User: What surface does this 92-residue minibinder cover on its target, a C6 domain-containing protein from Caenorhabditis?

Target: MLIPLAILFSQVSGIFYPVEACLATSPSQAVTVTSTETPTTSATASSTTASTTSSTTSASTTSATTTEAPPVLRTCSPTAITYGAGDNLNPQLSIKVDYTGLTSTQIGDTADTTSTMTVTCSAIDGYSAYMLLDGNTPPAENQGNPQTVSITAVCSSVDMIWNYVVEVNGQTFTRAFTSVNCNQAP

Starting binder: NDYFSEKELYEQEFNTLKRLFKYIGVKAENKKQYVEYVKKFLKNNYNLKDEEIMERVEESAKKIYEAKDDEKKFDEKMKEFHSWYWPAKKNQ

Co-folded model of the target and the binder:
């Protein structure tokens, strides 16, 4: 906990690198983008009365109130990552990777967002899961041969790059990745 | 990789591949199928692309399959494989 104070004091006197923008930048406007379609209830046992009068009227609307609409937000796509699908063996060797809990939060008043999600794979009982990012980078969560590996991925729409983020011994590590796969073995 | 040392990464990968190659040996019905499974696994999970490395993998997989029923020989063949595979894949 005391390490941040030493960093601030020792190094920078105005150097841009100690700028902890990611720590102090809680966008005050949390705009959650939910893609939910309203269910249309069609429980109407309505029989249409057969009289339809089709009238088409081209009406120019003049109700242009310049209400400032919220900006259309740019969001990272979770499908920019290639997720391992698993194989056809029984039991499998390669296992499916899924994402859950995708949220996006507006960055200040800009049109950009920070997206966060959990990326997970789970082995069957008696097996350990092993995750690899880009075929070469094991996340720290692999340690201990767990049955389930879950990692945090974060993406800024400014660059649209998904990053694995982890804290180990009080330090935060960040690694960009574009693919993730998992395997299992007893 | 900043949170694991080079030694830790080497050992973690070796132990993982040993478990996986042993598991593939249980599932494969013959040497040909074993080689096919190992190659497909490394291609799909480790993004192995280099054909020269893949040819060496075939040679090693045959020897590993032949040793699958002797734990000491299996471990020796896995060590032999990993010792050249580790540096080779970094250069692809």
């Amino acid at each position: 906990m005391l390490i941040p104070l030493a960093i601030l004091f020792s190094q920078v006197s105005g150097i841009f690198y100690p700028v902890e923008a990611c720590l102090a930048t809680s966008p005050s406007q949390a705009v959650t983008v939910t893609s939910t379609e309203t269910p249309t209830t069609s429980a109407t046992a309505s029989s249409t009365t057969a009289s339809t009068t089709s009238s088409t009227t081209s009406a120019s609307t003049t109700s242009a109130t310049t209400t400032e609409a919220p900006p259309v937000l740019r969001t990272c796509s979770p499908t920019a990552i290639t997720y391992g699908a698993g194989d056809n063996l029984n039991p499998q060797l390669s296992i499916k990777v899924d994402y859950t809990g995708l949220t996006s939060t507006q960055i200040g008043d800009t049109a950009d967002t920070t997206s966060t999600m959990t990326v997970t794979c789970s082995a069957i009982d008696g097996y350990s899961a092993y995750m690899l990012l880009d075929g070469n980078t094991p996340p720290a969560e692999n340690q201990g041969n767990p049955q389930t590996v879950s990692i945090t991925a974060v993406c800024s729409s400014v660059d649209m790059i998904w990053n694995y983020v982890v804290e180990v011994n009080g330090q935060t590590f960040t690694r960009a990745f574009t693919s993730v796969n998992c395997n299992q073995a007893p | 990789n900043d949170y694991f040392s080079e030694k830790e990464l080497y050992e973690q990968e070796f132990n993982t591949l040993k478990r996986l190659f042993k598991y593939i040996g249980v599932k494969a019905e013959n040497k040909k199928q074993y080689v096919e499974y190992v190659k497909k696994f490394l291609k799909n999970n480790y993004n192995l692309k280099d054909e020269e490395i893949m040819e060496r993998v075939e040679e090693s997989a045959k020897k590993i399959y032949e040793a699958k029923d002797d734990e000491k020989k299996f471990d020796e063949k896995m060590k032999e494989f990993h010792s050249w595979y580790w540096p080779a894949k970094k250069n692809q």

Reply: It covers a set of strands and their flanking loops. The binder's opening loop lies on a hydrophobic patch around target Pro138, Tyr164 and Phe173. Its first helix crosses target Tyr130 toward the loop bearing Leu93, and its second helix meets target Ser94, Leu132 and Asn183. All structures and binding effects here are computed, with nothing measured.

User: Each round builds on the best design so far, the template. What does the swap F41Y do to binding strength?

Reply: Predicted strength decreases. Binder Phe41, in the second helix, rests against target Leu93 and Asn183. Tyrosine hydrogen-bonds to Asn183 but leaves Leu93, and binder Asn47 loses its bond to the target's Asp134 backbone. The new polar contact apparently fails to repay those losses.

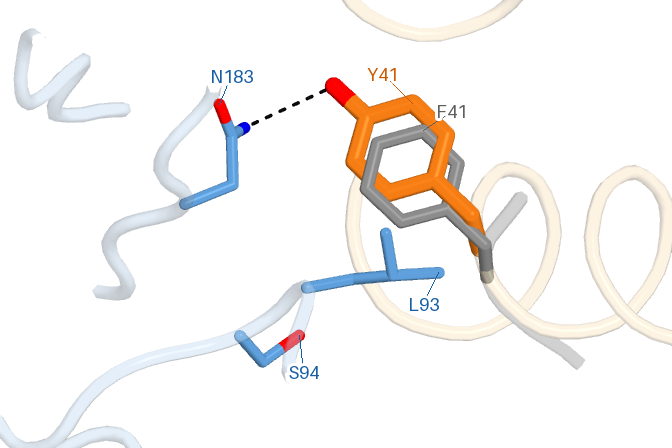
F41Y is shown with the old side chain gray, the new one orange, and target Leu93, Ser94 and Asn183 blue. Here and below, any dashes link polar atoms that lie close in one sampled model; the discussion ignores those that don't recur across predictions.

User: Does a variant with Y3L, L9F and F41D bind better or worse than the template?

Reply: Far worse, by prediction. The variant cannot be placed reliably, so its contacts are unknown. Shrinking binder Tyr3 on the hydrophobic patch or putting a charge near target Leu93 could hurt, but no swap can be singled out.

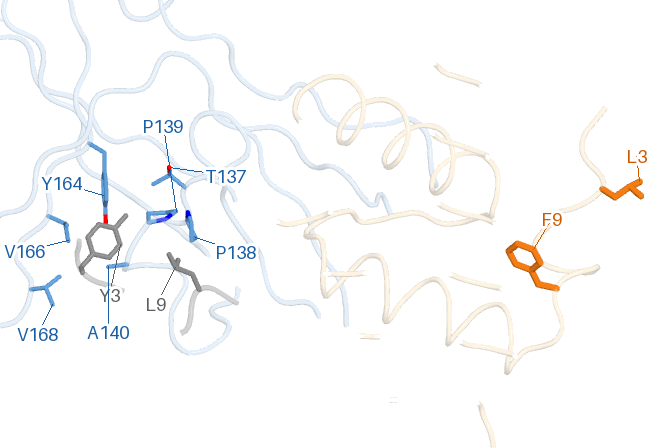
Y3L and L9F are laid onto the template's pose near target Pro138, Ala140 and Tyr164.

User: Would you expect Y46L to loosen the binder's hold?

Reply: Yes, the modelled hold loosens greatly. Both side chains at this second-helix position touch target Leu132, though binder Asn47 again loses its bond to target Asp134. The broad ring may support the adjoining binder loop, but the contacts hardly explain so large a drop.

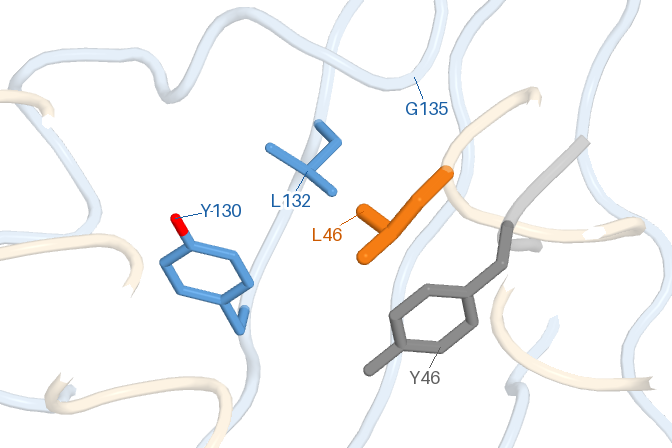
Y46L appears beside target Tyr130, Leu132 and Gly135.

User: What is the impact of T16I?

Reply: Predicted binding strength increases, and this becomes the template. Like threonine, isoleucine reaches from the first helix to target Tyr130. It keeps the branch near the backbone while shedding the hydroxyl, which probably suits an aromatic face. Binder Gln12 loses its contacts with target Tyr130 and Pro138, while binder Arg19 and Asn45 gain hydrogen bonds to target Tyr130 and Asn183, respectively.

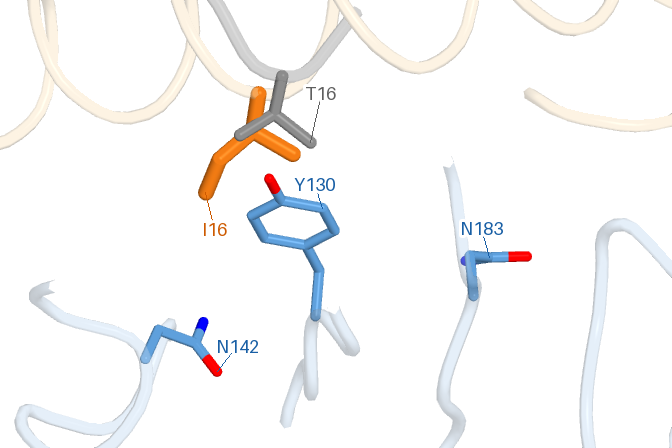
T16I is drawn with target Tyr130, Asn142 and Asn183.

User: Is binding better or worse with Y3E, L20T and F41H?

Reply: It is predicted to be much worse, and no trustworthy arrangement emerges. In the template, binder Tyr3 covers the hydrophobic patch, while Leu20 and Phe41 meet target Asn183. Making them all more polar plausibly strips away useful packing, though their separate effects are unknown.

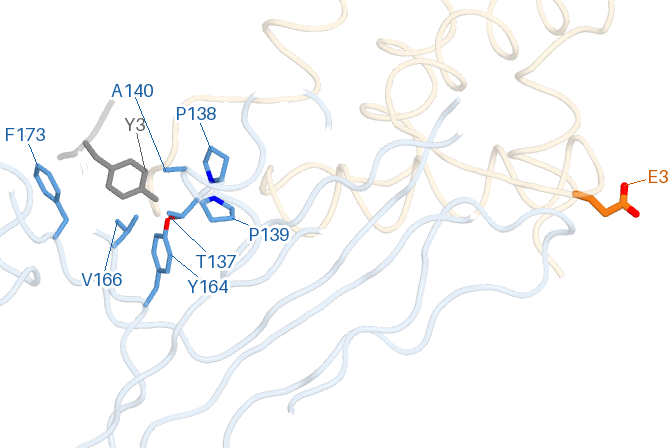
Y3E is superimposed on the template's pose near target Pro138, Tyr164 and Phe173.

User: Should Y23L loosen the hold?

Reply: No, the expected hold is about unchanged, so the template stays. Binder Tyr23, in the first helix, bonds to the backbone of target Pro91 and Gln92 and lies against Leu93, Tyr127 and Gln184 through Pro186. Leucine touches only Pro91 and Leu93. Binder Arg19 may compensate by trading its bond to target Tyr130 for bonds to Ser128, Asn145 and Ala185.

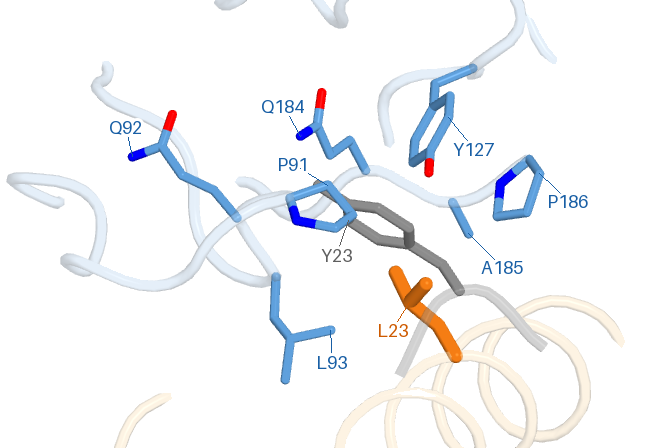
Y23L sits among target Pro91, Leu93, Tyr127 and Pro186.

User: How does Y23L affect strength when combined with K40R and N45D?

Reply: Computed strength increases, and all three enter the template. Binder Leu23 meets target Leu93. In the second helix, Arg40 grazes target Leu89 where lysine had no lasting contact, and Asp45 hydrogen-bonds to target Ser94 where asparagine bonded to Asn183. Binder Asn1 and Phe4 gain contacts with target Pro138, and binder Gln12 bonds to target Tyr130 again. A carboxylate is a good partner for serine's hydroxyl, but neither second-helix swap is isolated, so the credit stays shared.

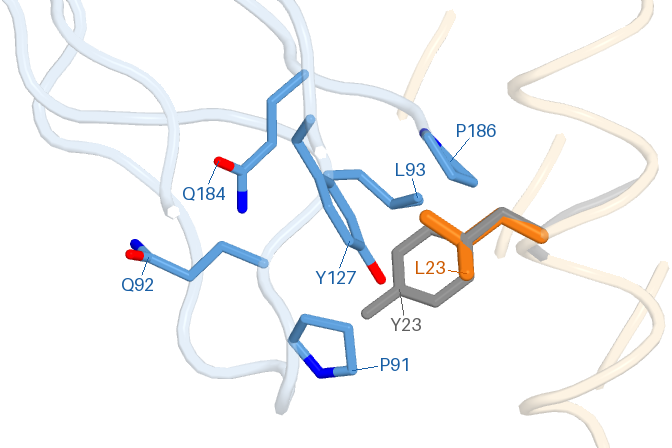
Y23L is shown near target Pro91, Leu93 and Tyr127, with the old binder laid onto the new pose.

User: Does F4L leave binding better or worse?

Reply: Worse, as modelled. Binder Phe4, in the opening loop, spans target Pro138, Ala140 and Gln143, whereas leucine reaches only Gln143. Binder Asn1, Tyr3 and Gln12 also lose contacts, suggesting that the ring helps seat this end of the binder.

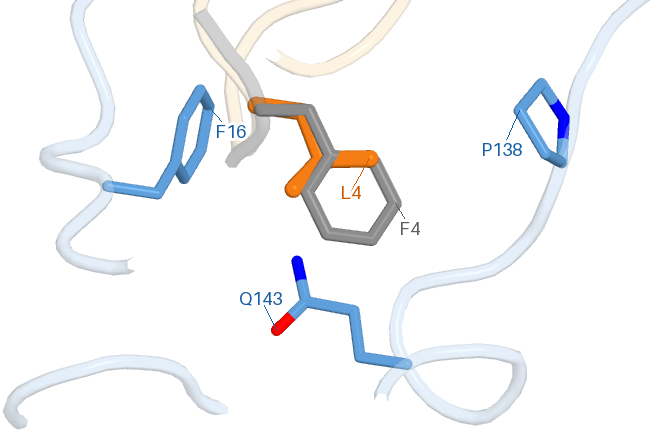
F4L appears with target Phe16, Pro138 and Gln143, with the old binder overlaid on the new pose.

User: Would Y3F weaken the grip?

Reply: Yes, the predicted grip weakens. Phenylalanine keeps much of the hydrophobic patch covered but loses target Pro139, Val168 and tyrosine's hydrogen bond to the Pro138 backbone. Binder Asn1 loses its bond there too. The hydroxyl likely pins the ring in place.

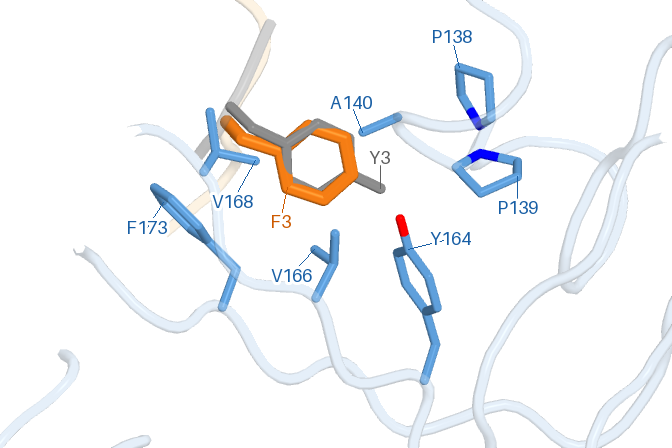
Y3F faces target Pro138, Pro139, Tyr164, Val168 and Phe173.

User: What effect does Y10F have?

Reply: Predicted strength is essentially unaffected, and the swap is not kept. Neither ring at this first-helix position touches the target consistently, so this hydroxyl seems dispensable. Binder Asn1 loses its bond to target Pro138 at no evident cost.

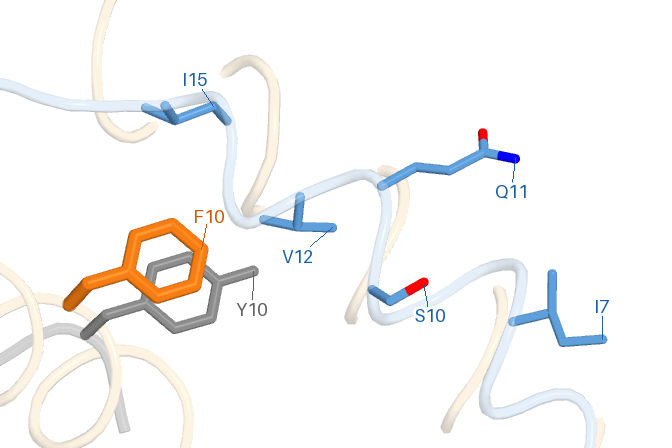
Y10F is pictured with target Ile7, Gln11 and Ile15.

User: Is N44H better or worse than the template?

Reply: Neither, as modelled binding looks about equal. Binder Asn44, in the second helix, only brushes target Asn181, while histidine leans on target Tyr17. The new contact brings no clear benefit, so asparagine stays.

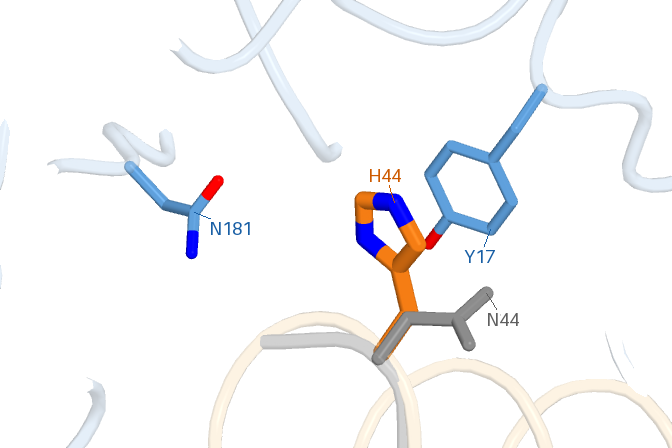
N44H is shown with target Tyr17 and Asn181, with the old binder placed on the new pose.

User: Would you expect I16L to loosen the hold?

Reply: Yes, it is expected to loosen. Leucine still meets target Tyr130, but binder Gln12 stops packing there, and binder Asn1 and Asp2 lose contacts with the hydrophobic patch. Leucine and isoleucine are isomers, so the difference probably lies in shape, with branching near the backbone fitting better.

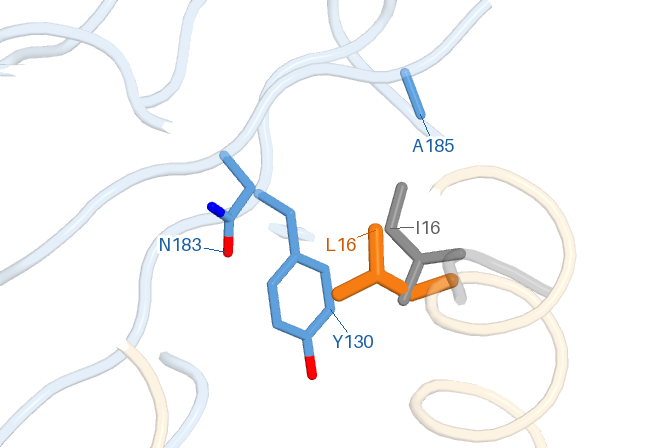
I16L lies beside target Tyr130, Asn183 and Ala185.

User: What does L9F do alone?

Reply: Computed strength is about the same, and the template stands. Either side chain reaches from the first helix to target Pro138. The binder shifts, and its Asp2 trades target Phe173 for a salt bridge with Arg175, among other gains and losses. This hints that L9F was not the main problem in the second round, although the template differed then.

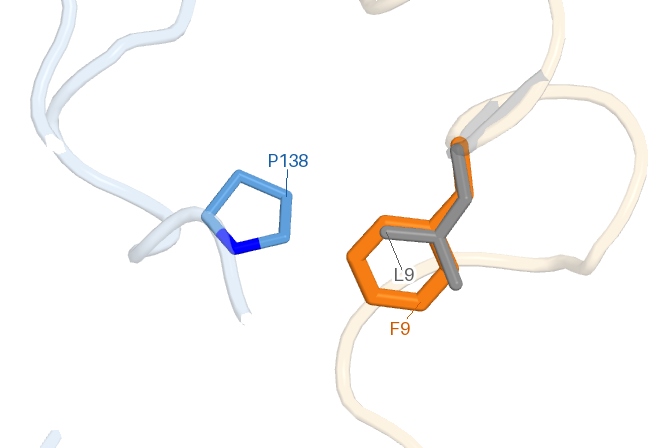
L9F appears by target Pro138, with the old binder superimposed on the new pose.

User: How does a variant with L23F, K27N and R40Y compare with the template?

Reply: Predicted binding is about equal, so none of the three is kept. In a shifted pose, binder Phe23 spreads beyond target Leu93 to Pro91, Tyr127 and Gln184 through Pro186. However, binder Asn27 merely skims target Pro91, giving up lysine's contacts with Leu89 and Asn90, and binder Tyr40 finds no stable partner. Gains and losses may cancel.

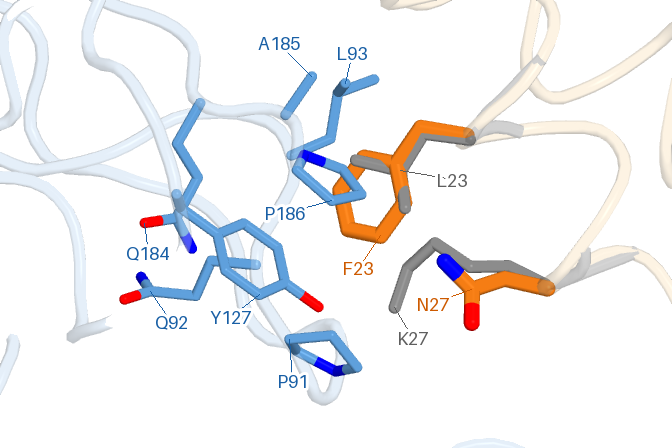
L23F and K27N are drawn near target Pro91, Leu93 and Tyr127, with the old binder laid onto the new pose.

User: Would F4W, Y10F and D45K loosen the grip?

Reply: Yes, the computed grip loosens sharply. The binder shifts, and its Trp4 hydrogen-bonds to the target's Pro138 backbone instead of packing on that residue. Binder Lys45 leaves target Ser94 for Leu132, Asn181 and Asn183, while binder Arg19 and Lys27 lose target Ser128 and Leu89, respectively. Y10F alone is predicted to be neutral, so suspicion falls on the bulkier ring, the charge reversal or both.

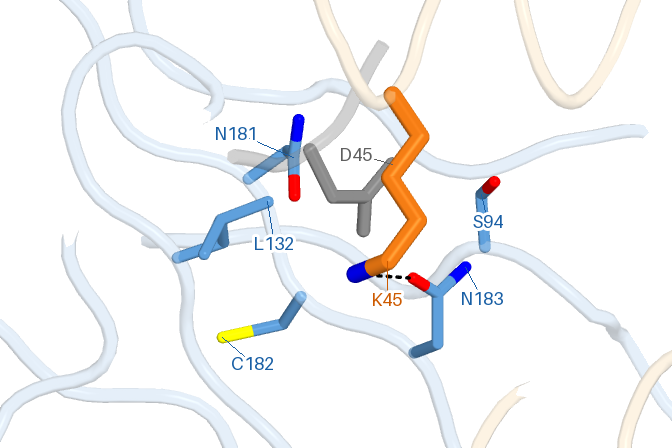
D45K is shown among target Ser94, Leu132, Asn181 and Asn183.

User: What is the impact of K27L?

Reply: Predicted strength increases, and the swap joins the template. Binder Lys27, in the first helix, touches target Leu89 and bonds to the Asn90 backbone. Leucine gives up that bond and nestles against Leu89 and Pro91, while a shift in pose brings binder Leu20 onto target Leu93. A nonpolar side chain seems to suit these nonpolar loop residues better.

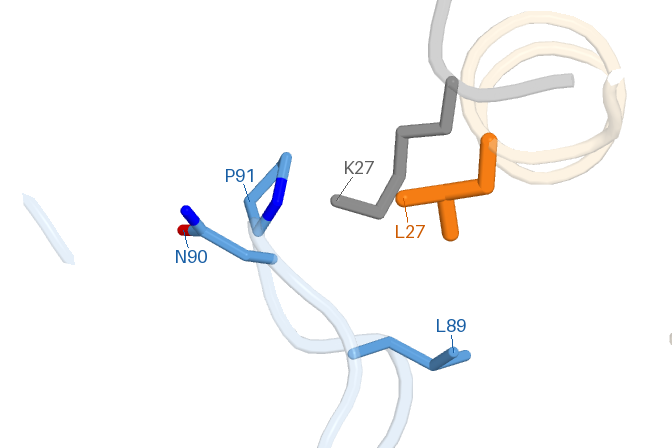
K27L sits beside target Leu89, Asn90 and Pro91.

User: Does L23M bind better or worse?

Reply: Neither, since binding is expected to stay about level, and leucine is kept. Binder Leu23 now touches target Leu93, Tyr127 and Pro186. Methionine adds Ala185 and Pro91, but binder Leu27 loses its contact with that proline, so the packing may simply be redistributed.

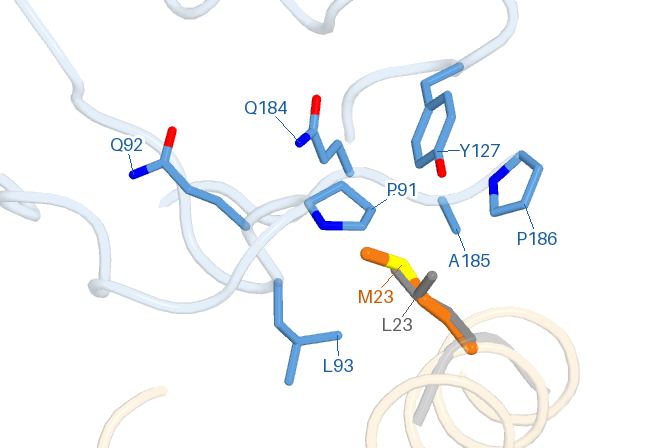
L23M appears with target Pro91, Leu93, Tyr127, Ala185 and Pro186.

User: Which design comes out best overall?

Reply: The one carrying T16I, Y23L, K27L, K40R and N45D. It is predicted to bind far better than the start, and its interface is modelled with confidence.

Final binder: NDYFSEKELYEQEFNILKRLFKLIGVLAENKKQYVEYVKRFLKNDYNLKDEEIMERVEESAKKIYEAKDDEKKFDEKMKEFHSWYWPAKKNQ

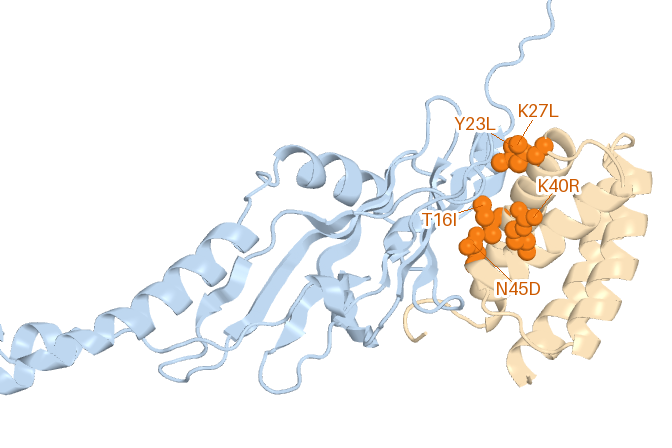
The final complex shows the target in pale blue and the binder in pale orange, with side chains that differ from the start as orange spheres.

User: What does this target want from a binder?

Reply: The predictions favor aromatic rings in the binder's opening loop: Tyr3, with its hydroxyl, on the patch around target Pro138, and Phe4 beside it. Along the first helix they favor nonpolar side chains, with Ile16 on target Tyr130 and Leu27 against target Leu89 and Pro91. Binder position 23 accepts several sizeable hydrophobic residues. In the second helix they favor Phe41 on target Leu93, Tyr46 on target Leu132 and, less certainly, Asp45 bonding to target Ser94.

They argue against shrinking binder Phe4 or Tyr46 to leucine, moving the branch at position 16, adding a hydroxyl at 41, or making several packing residues polar at once. Tryptophan at 4 together with lysine at 45 also looks best avoided.